Notebook on a designed minibinder against a FadR family regulator

The target was a DNA-binding transcriptional regulator of the FadR family from Acinetobacter, possibly only one domain of the full protein. Regulators of this family are bacterial proteins that bind DNA to control gene expression. The binder was a minibinder of 65 residues. Every structure and every binding outcome in these notes was computed from modeled complexes of the two chains, and none was measured.

Target sequence: MRSLGFVETRHGIGTFVKEQTVEQNFLLSNASLETINDIISLLELRISLESEAVFLASERRKQIHIDKMKAALEDFERHISSDANDGTVKADYDFHIAIAEASENQYFVDFLKYLGEKIIPRARVKSIEQSPENREEYLKAVHHDHVNIYNAIVDQDGLLARQMMRAHLSKSIKKFKQ

Starting binder sequence: SEEFQKELAKEKKFLDIAGKIYEHYQKRVAKNAGSETAEEDLYYLNLFARPFAKFQRAYAKKAAQ

Structure prediction before any mutation:
């Protein structure tokens, strides 16, 4: 199957379409998750689920989980200057999966794995591709947020980690509501 | 068709996973009732419940076809 995070916008006429329900597109019936409304709805789900996952991860993380999160952060940083999104999309996804694993609640892991790399908005839309410099600056800001979340988890500060994850994902929602 | 039924089964499994996550939130709210995190726990329960209900309604509509 080739829903590998390079979703074409052949359904681009679905710019917040009143005629399609968010639920239908969101349920992955092989229909595209390319509408802005679907992206926003998925981000709202992620705020709820990942804010809880990061709180639990802060309480339950072990060294193996810290190592996986750190590896994902290093992979992300290594790809910031790349011309293509795929490296940072995969590393972004791996970071969030590693947090879910550290929560030690398999349902959070299964939820994110079911959705796959499509949970990362830039895998589906070219919303900020204006210039290489602007793209790199944006990715550096994402990396900065991830590092702050990581540090809160390492410090076992669950309330801070929760607040930072919520803020991080909320910034993405604001970009698509404009 | 067989393809439609396979996709419907995948969606049902996803709903089962989401249901377990919802139960997690319900248990957290009950455990921490009256604590200083009680209001925040309710916020996250409700934040998950809204999109979860949308998933359930969309599935029910497809399954009724």
């Amino acid at each position: 199957m080739r829903s590998l995070g390079f979703v074409e916008t052949r359904h681009g006429i679905g710019t917040f379409v009143k005629e399609q329900t968010v639920e239908q597109n969101f349920l992955l019936s092989n229909a595209s998750l390319e509408t802005i409304n679907d992206i926003i709805s998925l981000l709202e789900l992620r705020i709820s689920l990942e804010s809880e996952a990061v709180f639990l991860a802060s309480e339950r993380r072990k060294q193996i989980h810290i190592d996986k999160m750190k590896a994902a952060l290093e992979d992300f940083e290594r790809h910031i200057s790349s011309d293509a999104n795929d490296g940072t999309v995969k590393a972004d996804y791996d970071f969030h999966i590693a947090i879910a694993e550290a929560s030690e609640n398999q349902y959070f892991v299964d939820f994110l794995k079911y959705l796959g790399e499509k949970i990362i908005p830039r895998a589906r839309v070219k919303s900020i591709e204006q210039s290489p410099e602007n793209r790199e600056e944006y990715l550096k800001a994402v990396h900065h947020d991830h590092v702050n979340i990581y540090n809160a988890i390492v410090d076992q500060d669950g309330l801070l980690a929760r607040q930072m994850m919520r803020a991080h994902l909320s910034k993405s929602i604001k970009k698509f509501k404009q | 068709s067989e393809e439609f039924q396979k996709e419907l089964a995948k969606e049902k499994k996803f709903l089962d996973i989401a249901g377990k996550i919802y139960e997690h939130y319900q248990k957290r709210v009950a455990k921490n009732a009256g604590s200083e995190t009680a209001e925040e726990d309710l916020y996250y329960l409700n934040l998950f419940a809204r999109p979860f209900a949308k998933f359930q309604r969309a599935y029910a509509k497809k399954a009724a076809q």

The site lay mostly on target helices. One stretch was greasy and aromatic, with Y107, F108, F111, Y114 and L115. Beside it ran a segment with L45, I47 and S48, and the acidic residues E44 and E52 sat close by. The basic residues R162 and R166 formed another edge. In the starting model, binder helix 1 laid F14, I17 and I21 against the aromatic stretch, while H24, Y25 and R28 faced E52. Binder helix 2 placed L47, F48, P51 and F55 near L45 to S48, with E40, D41, Y43 and Y44 toward the two arginines.

The first variant carried K20→L, on helix 1 of the binder. In the parent sequence, here the starting design, K20 lay against the target's Y107. Predicted affinity class for K20→L: unaltered. L20 still rested on Y107, although the binder shifted somewhat in the model. Elsewhere, the binder's K54 side chain gained a hydrogen bond to the backbone of N37, and F55 gained contact with S41. Either side chain probably offers enough hydrocarbon to cover part of the tyrosine ring. The mutation was not carried forward.

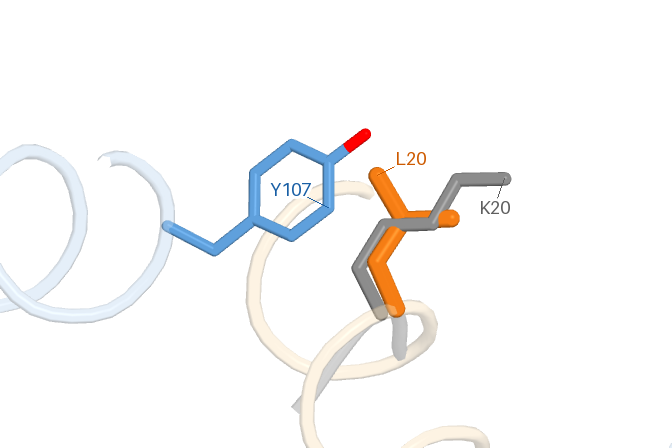
K20→L at the target's Y107, with the old side chain in gray, the new one in orange and the target residue in blue. In every panel, a dashed line is a polar contact in that particular model; the text counts only contacts that most of the models share.

The next variant combined K20→L+Y59→D+K62→G. K20 touched Y107 as before, while Y59 and K62, both on helix 2, had no steady contact with the target. The sequence containing all three mutations was predicted to bind the target far more loosely. The model gave no reliable placement for this binder, so no new contacts could be read. K20→L alone had been neutral, which points toward the other two mutations or the combination. Glycine tends to loosen a helix, but nothing here isolated K62→G from Y59→D. The starting design stayed the parent sequence.

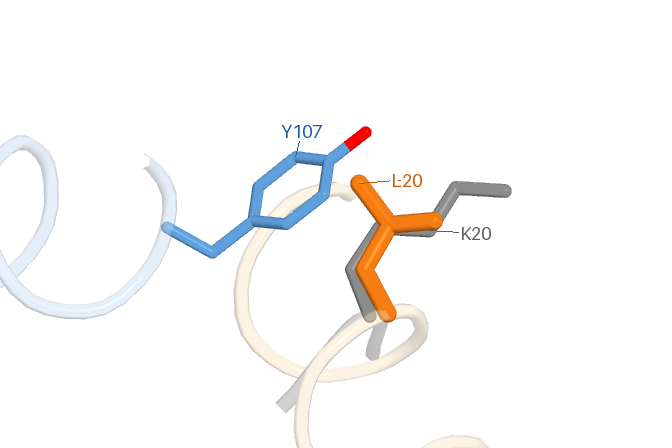
K20→L from the triple variant, laid onto the parent's pose beside the target's Y107.

H24→Q followed, also on helix 1. H24 had made a hydrogen bond to the target's E52 and rested against it. In comparison to the parent sequence, the binder carrying H24→Q showed a predicted gain in affinity for the target. Q24 left E52, formed a hydrogen bond with N105 and lay against Y107. The binder shifted, bringing K13 onto Y114 and the side chain of Y25 into a hydrogen bond with the backbone of L49, while F48 lost F111. Glutamine is a plausible match for asparagine, since both have polar amide groups, though the shift may have contributed as well. H24→Q was kept, and the sequence carrying it became the parent.

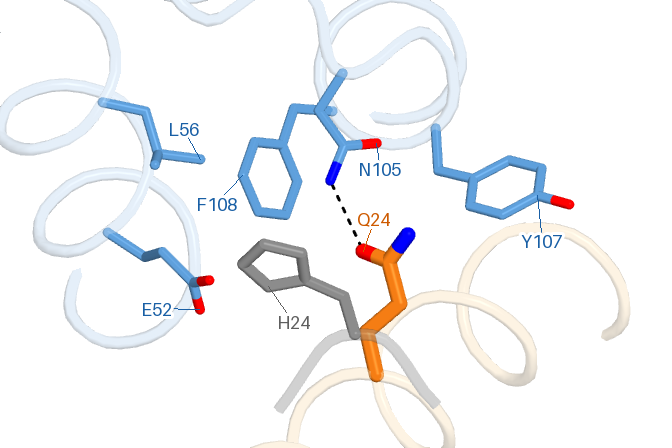
H24→Q among the target residues E52, L56, N105, Y107 and F108.

K10→E changed a charge near the start of helix 1, where K10 only just reached the target's Y114. When K10→E is applied, contact with the target should persist unchanged, according to the prediction. Position 10 gained a hydrogen bond to Y114, but through the binder's own backbone and not through the new side chain. The binder shifted, and I21 lost its contact with L49. The reversed charge probably mattered little because this side chain had so little to do at the interface. K10 was retained.

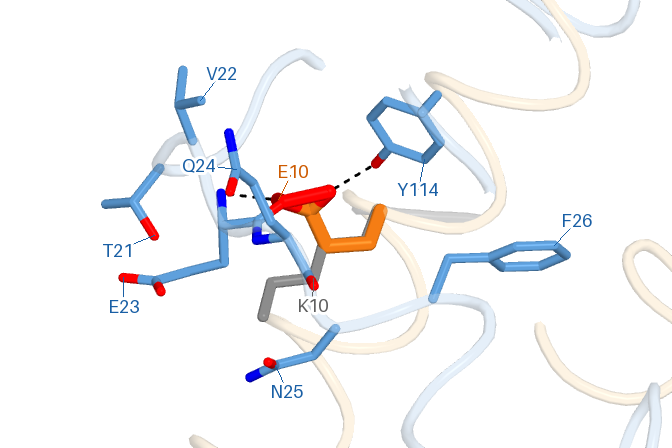
K10→E near the target's Y114 and its stretch from T21 to F26.

L47→F put an aromatic ring on helix 2. L47 had been in contact with the target's E44 and I47. Predicted affinity class for L47→F: compromised. F47 touched I47 and S48 but no longer E44, and the binder moved. The larger, rigid ring may have fitted this spot less well than leucine. L47 was retained.

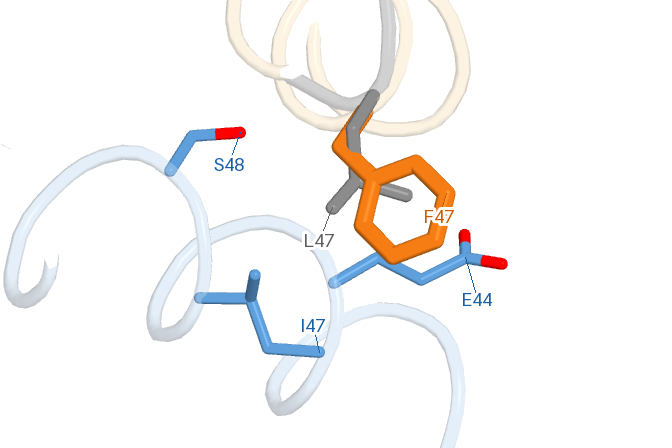
L47→F beside the target residues E44, I47 and S48.

Y25→L was made on helix 1. The side chain of Y25 had hydrogen bonds to the backbone of the target's S48 and L49, and it also lay against S48, L49 and E52. The sequence containing Y25→L was predicted to bind the target much more tightly. That was surprising on contacts alone, because L25 came only lightly near S48 and E52. The binder shifted so that F4 reached the target's Q24 and F26 and E7 reached F26, while E40 lost its salt bridge with R162. These contacts do not clearly explain so large a predicted gain. Y25→L joined H24→Q in the parent sequence.

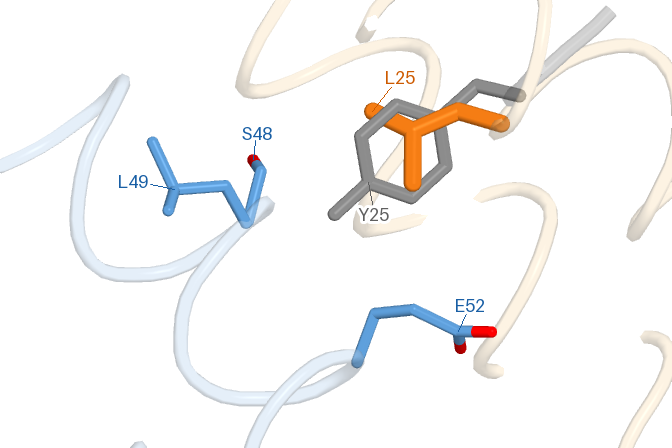
Y25→L facing the target residues S48, L49 and E52.

E7→K reversed a charge near the beginning of helix 1. E7 had touched the target's F26 and S29. In comparison to the parent sequence, the binder carrying E7→K showed no predicted change in affinity for the target. K7 kept F26 and formed a salt bridge with the target's E23, as opposite charges allow. The side chain of E11 gained a hydrogen bond to the backbone of L27, but F4 lost the target's Q24. The gains may have been offset by that loss, or may simply have been worth little. E7 was retained.

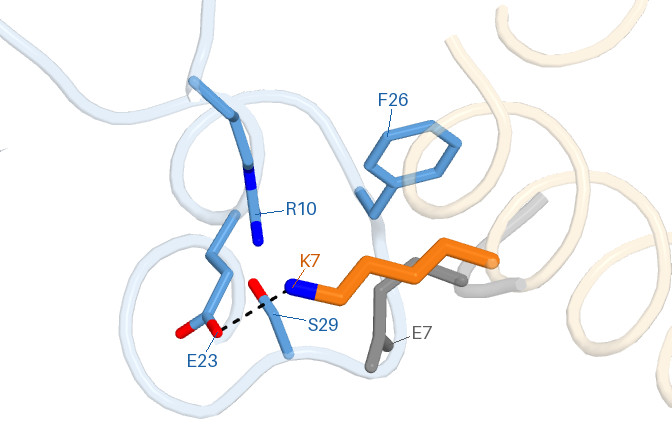
E7→K with the target residues R10, E23, F26 and S29.

The next variant carried K20→L+R28→Q+Y44→E. K20 lay on Y107. R28 made a salt bridge with E52 and touched F55 of the target, but it also sat near R162, a like charge. Y44 touched I47, S48, S51, R162 and R166, and its backbone bonded to S48. When the three mutations are applied together, contact with the target should weaken greatly, by the prediction. Again the binder had no dependable placement in the model. Y44→E removed a broad aromatic side chain from a well-used position, which may have hurt, but the trial could not separate it from R28→Q. None of the three was kept.

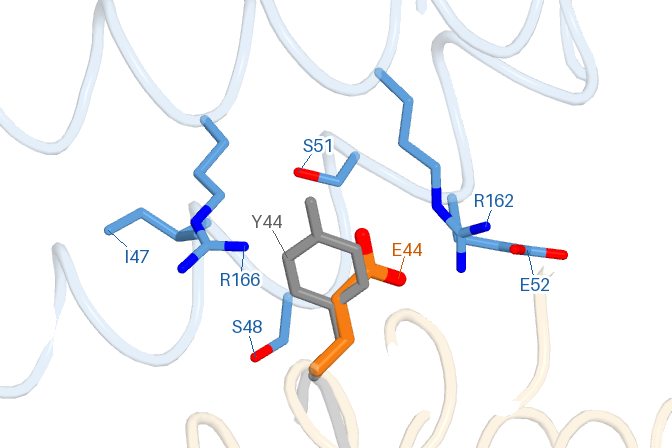
Y44→E from the triple variant, laid onto the parent's pose near the target's I47, S48, S51, E52, R162 and R166.

E11→W placed a large aromatic side chain on helix 1. E11 had only grazed the target's F26, L27 and Y114. Predicted affinity class for E11→W: compromised. W11 found contact with L28 and L33, but the binder shifted: E7 lost F26, and both F14 and F55 lost L27. The bulk of tryptophan probably disturbed neighboring contacts more than its own new ones repaid. E11 was retained.

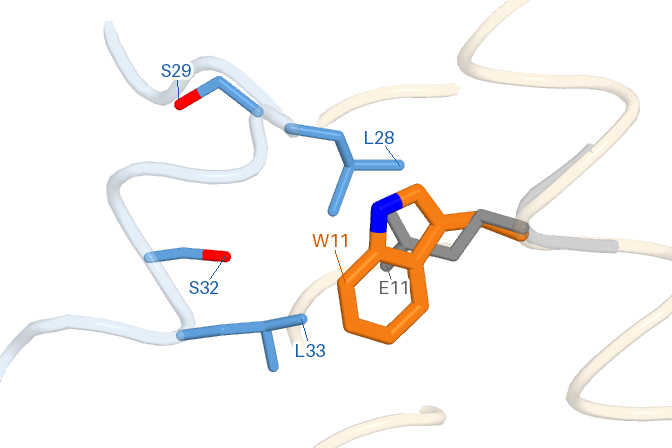
E11→W near the target residues L28, S29, S32 and L33.

P51→S was made on helix 2, where P51 rested on the target's S41 and L45. The sequence containing P51→S was predicted to bind the target with unchanged tightness. S51 kept both neighbors and added a hydrogen bond to E44, which its hydroxyl makes possible. The shifted binder also brought L25 onto S48 and E52 and E40 onto R166. Against that, F4 lost the target's Q24, Y43 lost R166, and the backbone bond from Y44 to S48 disappeared. These losses may have balanced the gains. P51 was retained for the time being.

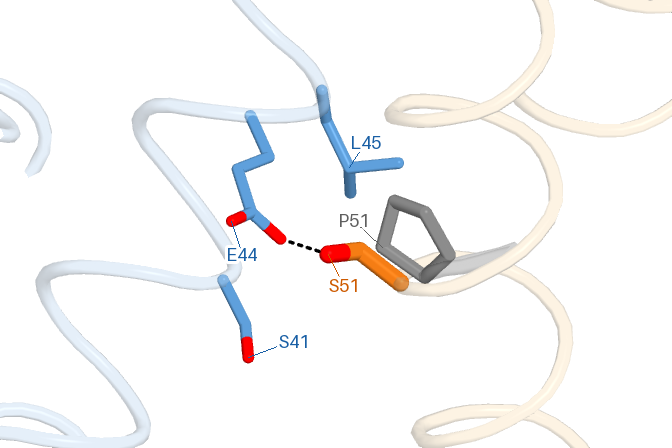
P51→S with the target residues S41, E44 and L45.

L47→E returned to a position on helix 2 where leucine touched E44 and I47. In comparison to the parent sequence, the binder carrying L47→E showed a predicted loss of affinity for the target. E47 came only marginally near E44 and S48. E40 regained a salt bridge with R162, but F4 lost the target's Q24. An acid beside the target's E44 probably meets like charge, and it gives up leucine's greasy contact with I47. L47 was retained.

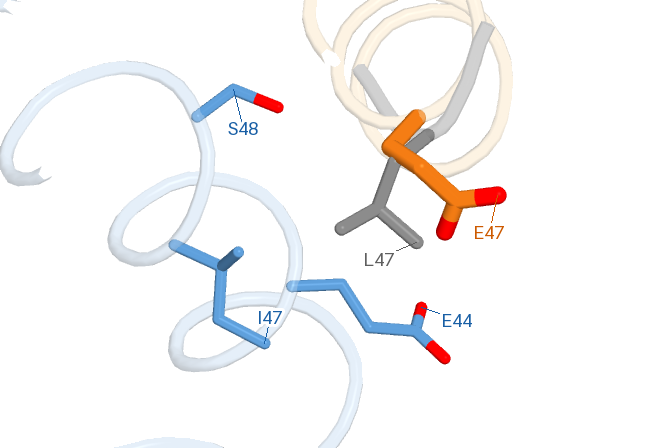
L47→E beside the target residues E44, I47 and S48.

R28→S+F48→Y+P51→S came next as a set. R28 paired with E52 and touched F55 of the target, with R162 close by. F48 lay on L45, S48 and L49, and its backbone bonded to S48. P51 rested on S41 and L45. When these three mutations are applied, contact with the target should strengthen, by the prediction. S28 made a hydrogen bond to E52, Y48 kept L45 and S48, and S51 kept its neighbors while bonding to E44. L25 now lay on S48 and E52, and D41 formed a salt bridge with R166. F4 and E7 lost their contacts with the target's N-terminal part. P51→S alone had been neutral, so the gain probably needed R28→S, F48→Y or the combination, and removing a positive charge near R162 may have helped. All three mutations entered the parent sequence.

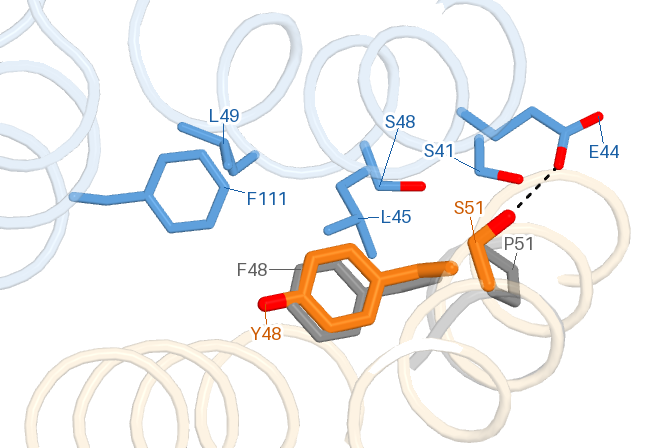
F48→Y and P51→S around the target residues S41, E44, L45, S48, L49 and F111.

F14→M+I21→M+F55→M exchanged three greasy side chains for methionine. F14 touched F111, Y114 and L115; I21 touched Y107, F108 and F111; and F55, on helix 2, touched S41, L42 and L45. Predicted affinity class for the triple variant: severely compromised. M14 kept all of its neighbors. M21 exchanged F111 for L49, and M55 kept only L45. Flexible methionine may fill these places less firmly than the original side chains, though the trial could not say which replacement mattered most. None was kept.

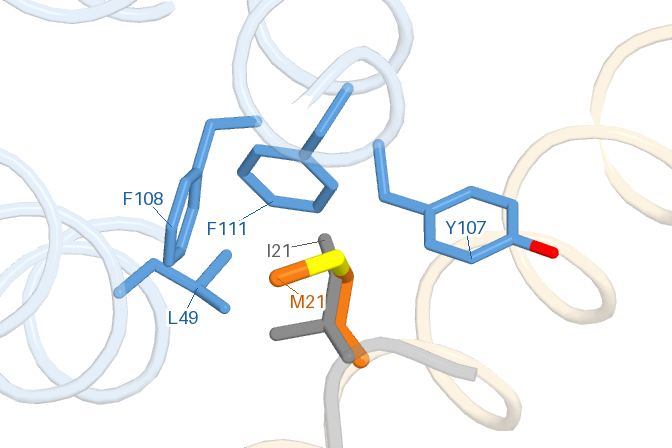
I21→M with the target residues L49, Y107, F108 and F111.

E7→I was made where, in the current parent, E7 had no lasting contact with the target. The sequence containing E7→I was predicted to bind the target with unchanged tightness. I7 found no steady partner either. F14 and F55 both gained F26, while I17 lost Y107. A side chain that stays off the target would be expected to have little effect. E7 was retained.

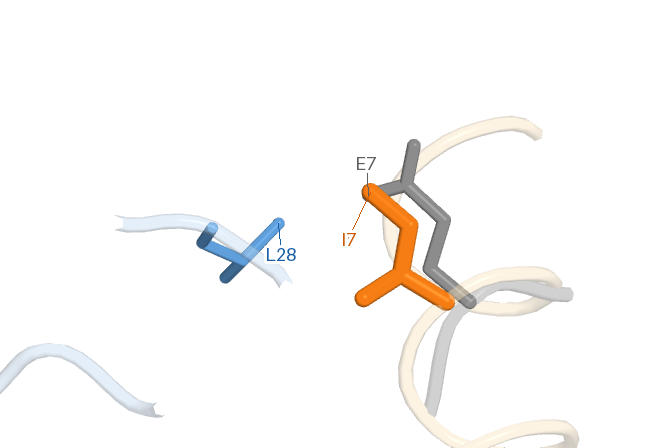
E7→I near the target's L28.

E40→Y+Y48→L+F55→Q changed three positions on helix 2. E40 touched R166 and held it in a salt bridge, Y48 lay on L45 and S48, and F55 covered S41, L42 and L45. In comparison to the parent sequence, the binder carrying all three showed a large predicted loss of affinity for the target. The model could not settle on a placement, so the new contacts are unknown. The set removed a charge partner for R166 and a greasy ring over L42 and L45, and either loss may have contributed. The parent sequence stood.

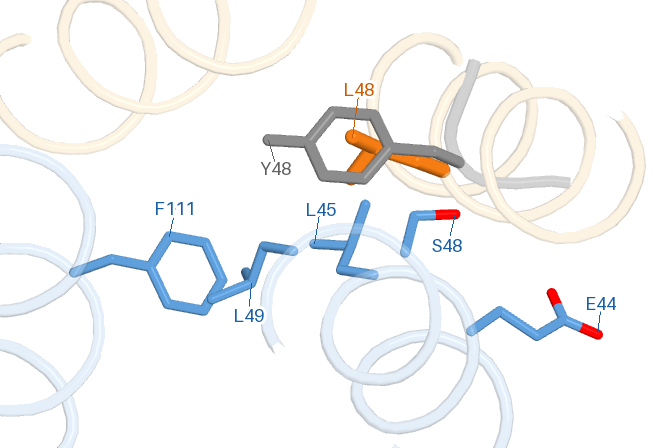
Y48→L from the triple variant, laid onto the parent's pose near the target's E44, L45, S48, L49 and F111.

The best design overall was therefore the parent sequence carrying H24→Q, Y25→L, R28→S, F48→Y and P51→S, with a much higher predicted affinity than the starting binder and a confidently modeled interface.

Final binder sequence: SEEFQKELAKEKKFLDIAGKIYEQLQKSVAKNAGSETAEEDLYYLNLYARSFAKFQRAYAKKAAQ

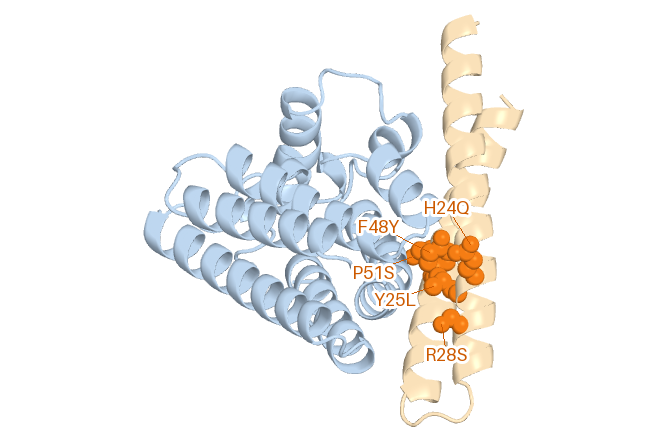
The whole final complex, with the target in pale blue, the binder in pale orange and the side chains that differ from the start as orange spheres.

Taken together, the predictions favored a binder that covers the target's aromatic stretch with firm, greasy side chains. F14, I17 and I21 did this from helix 1, while F55 covered L42 and L45 from helix 2. Exchanging F14, I21 and F55 for methionine together was costly, although no single position was isolated. Position 47 favored leucine, since both a larger ring and an acid were predicted to be worse. Position 25 strongly favored leucine over tyrosine, for reasons the contacts leave open.

Around that core, the predictions favored modest polar groups with suitable partners: Q24 with N105, S28 with E52 and S51 with E44, the last being neutral when tested alone. In the final model, Y48 lay over L45 and S48, R50 paired with E44, and E40 and D41 paired with R166. Y44 touched I47 and R166 and bonded to S170, with its backbone bonded to S48. Losing Y44 or E40 came only with large predicted losses in combined variants, so their separate worth remains uncertain. Positions 7 and 10 tolerated the changes tried, as did position 20 when changed alone. The predictions advise against an acid at position 47 beside E44, tryptophan at position 11, and wholesale replacement of the greasy contacts.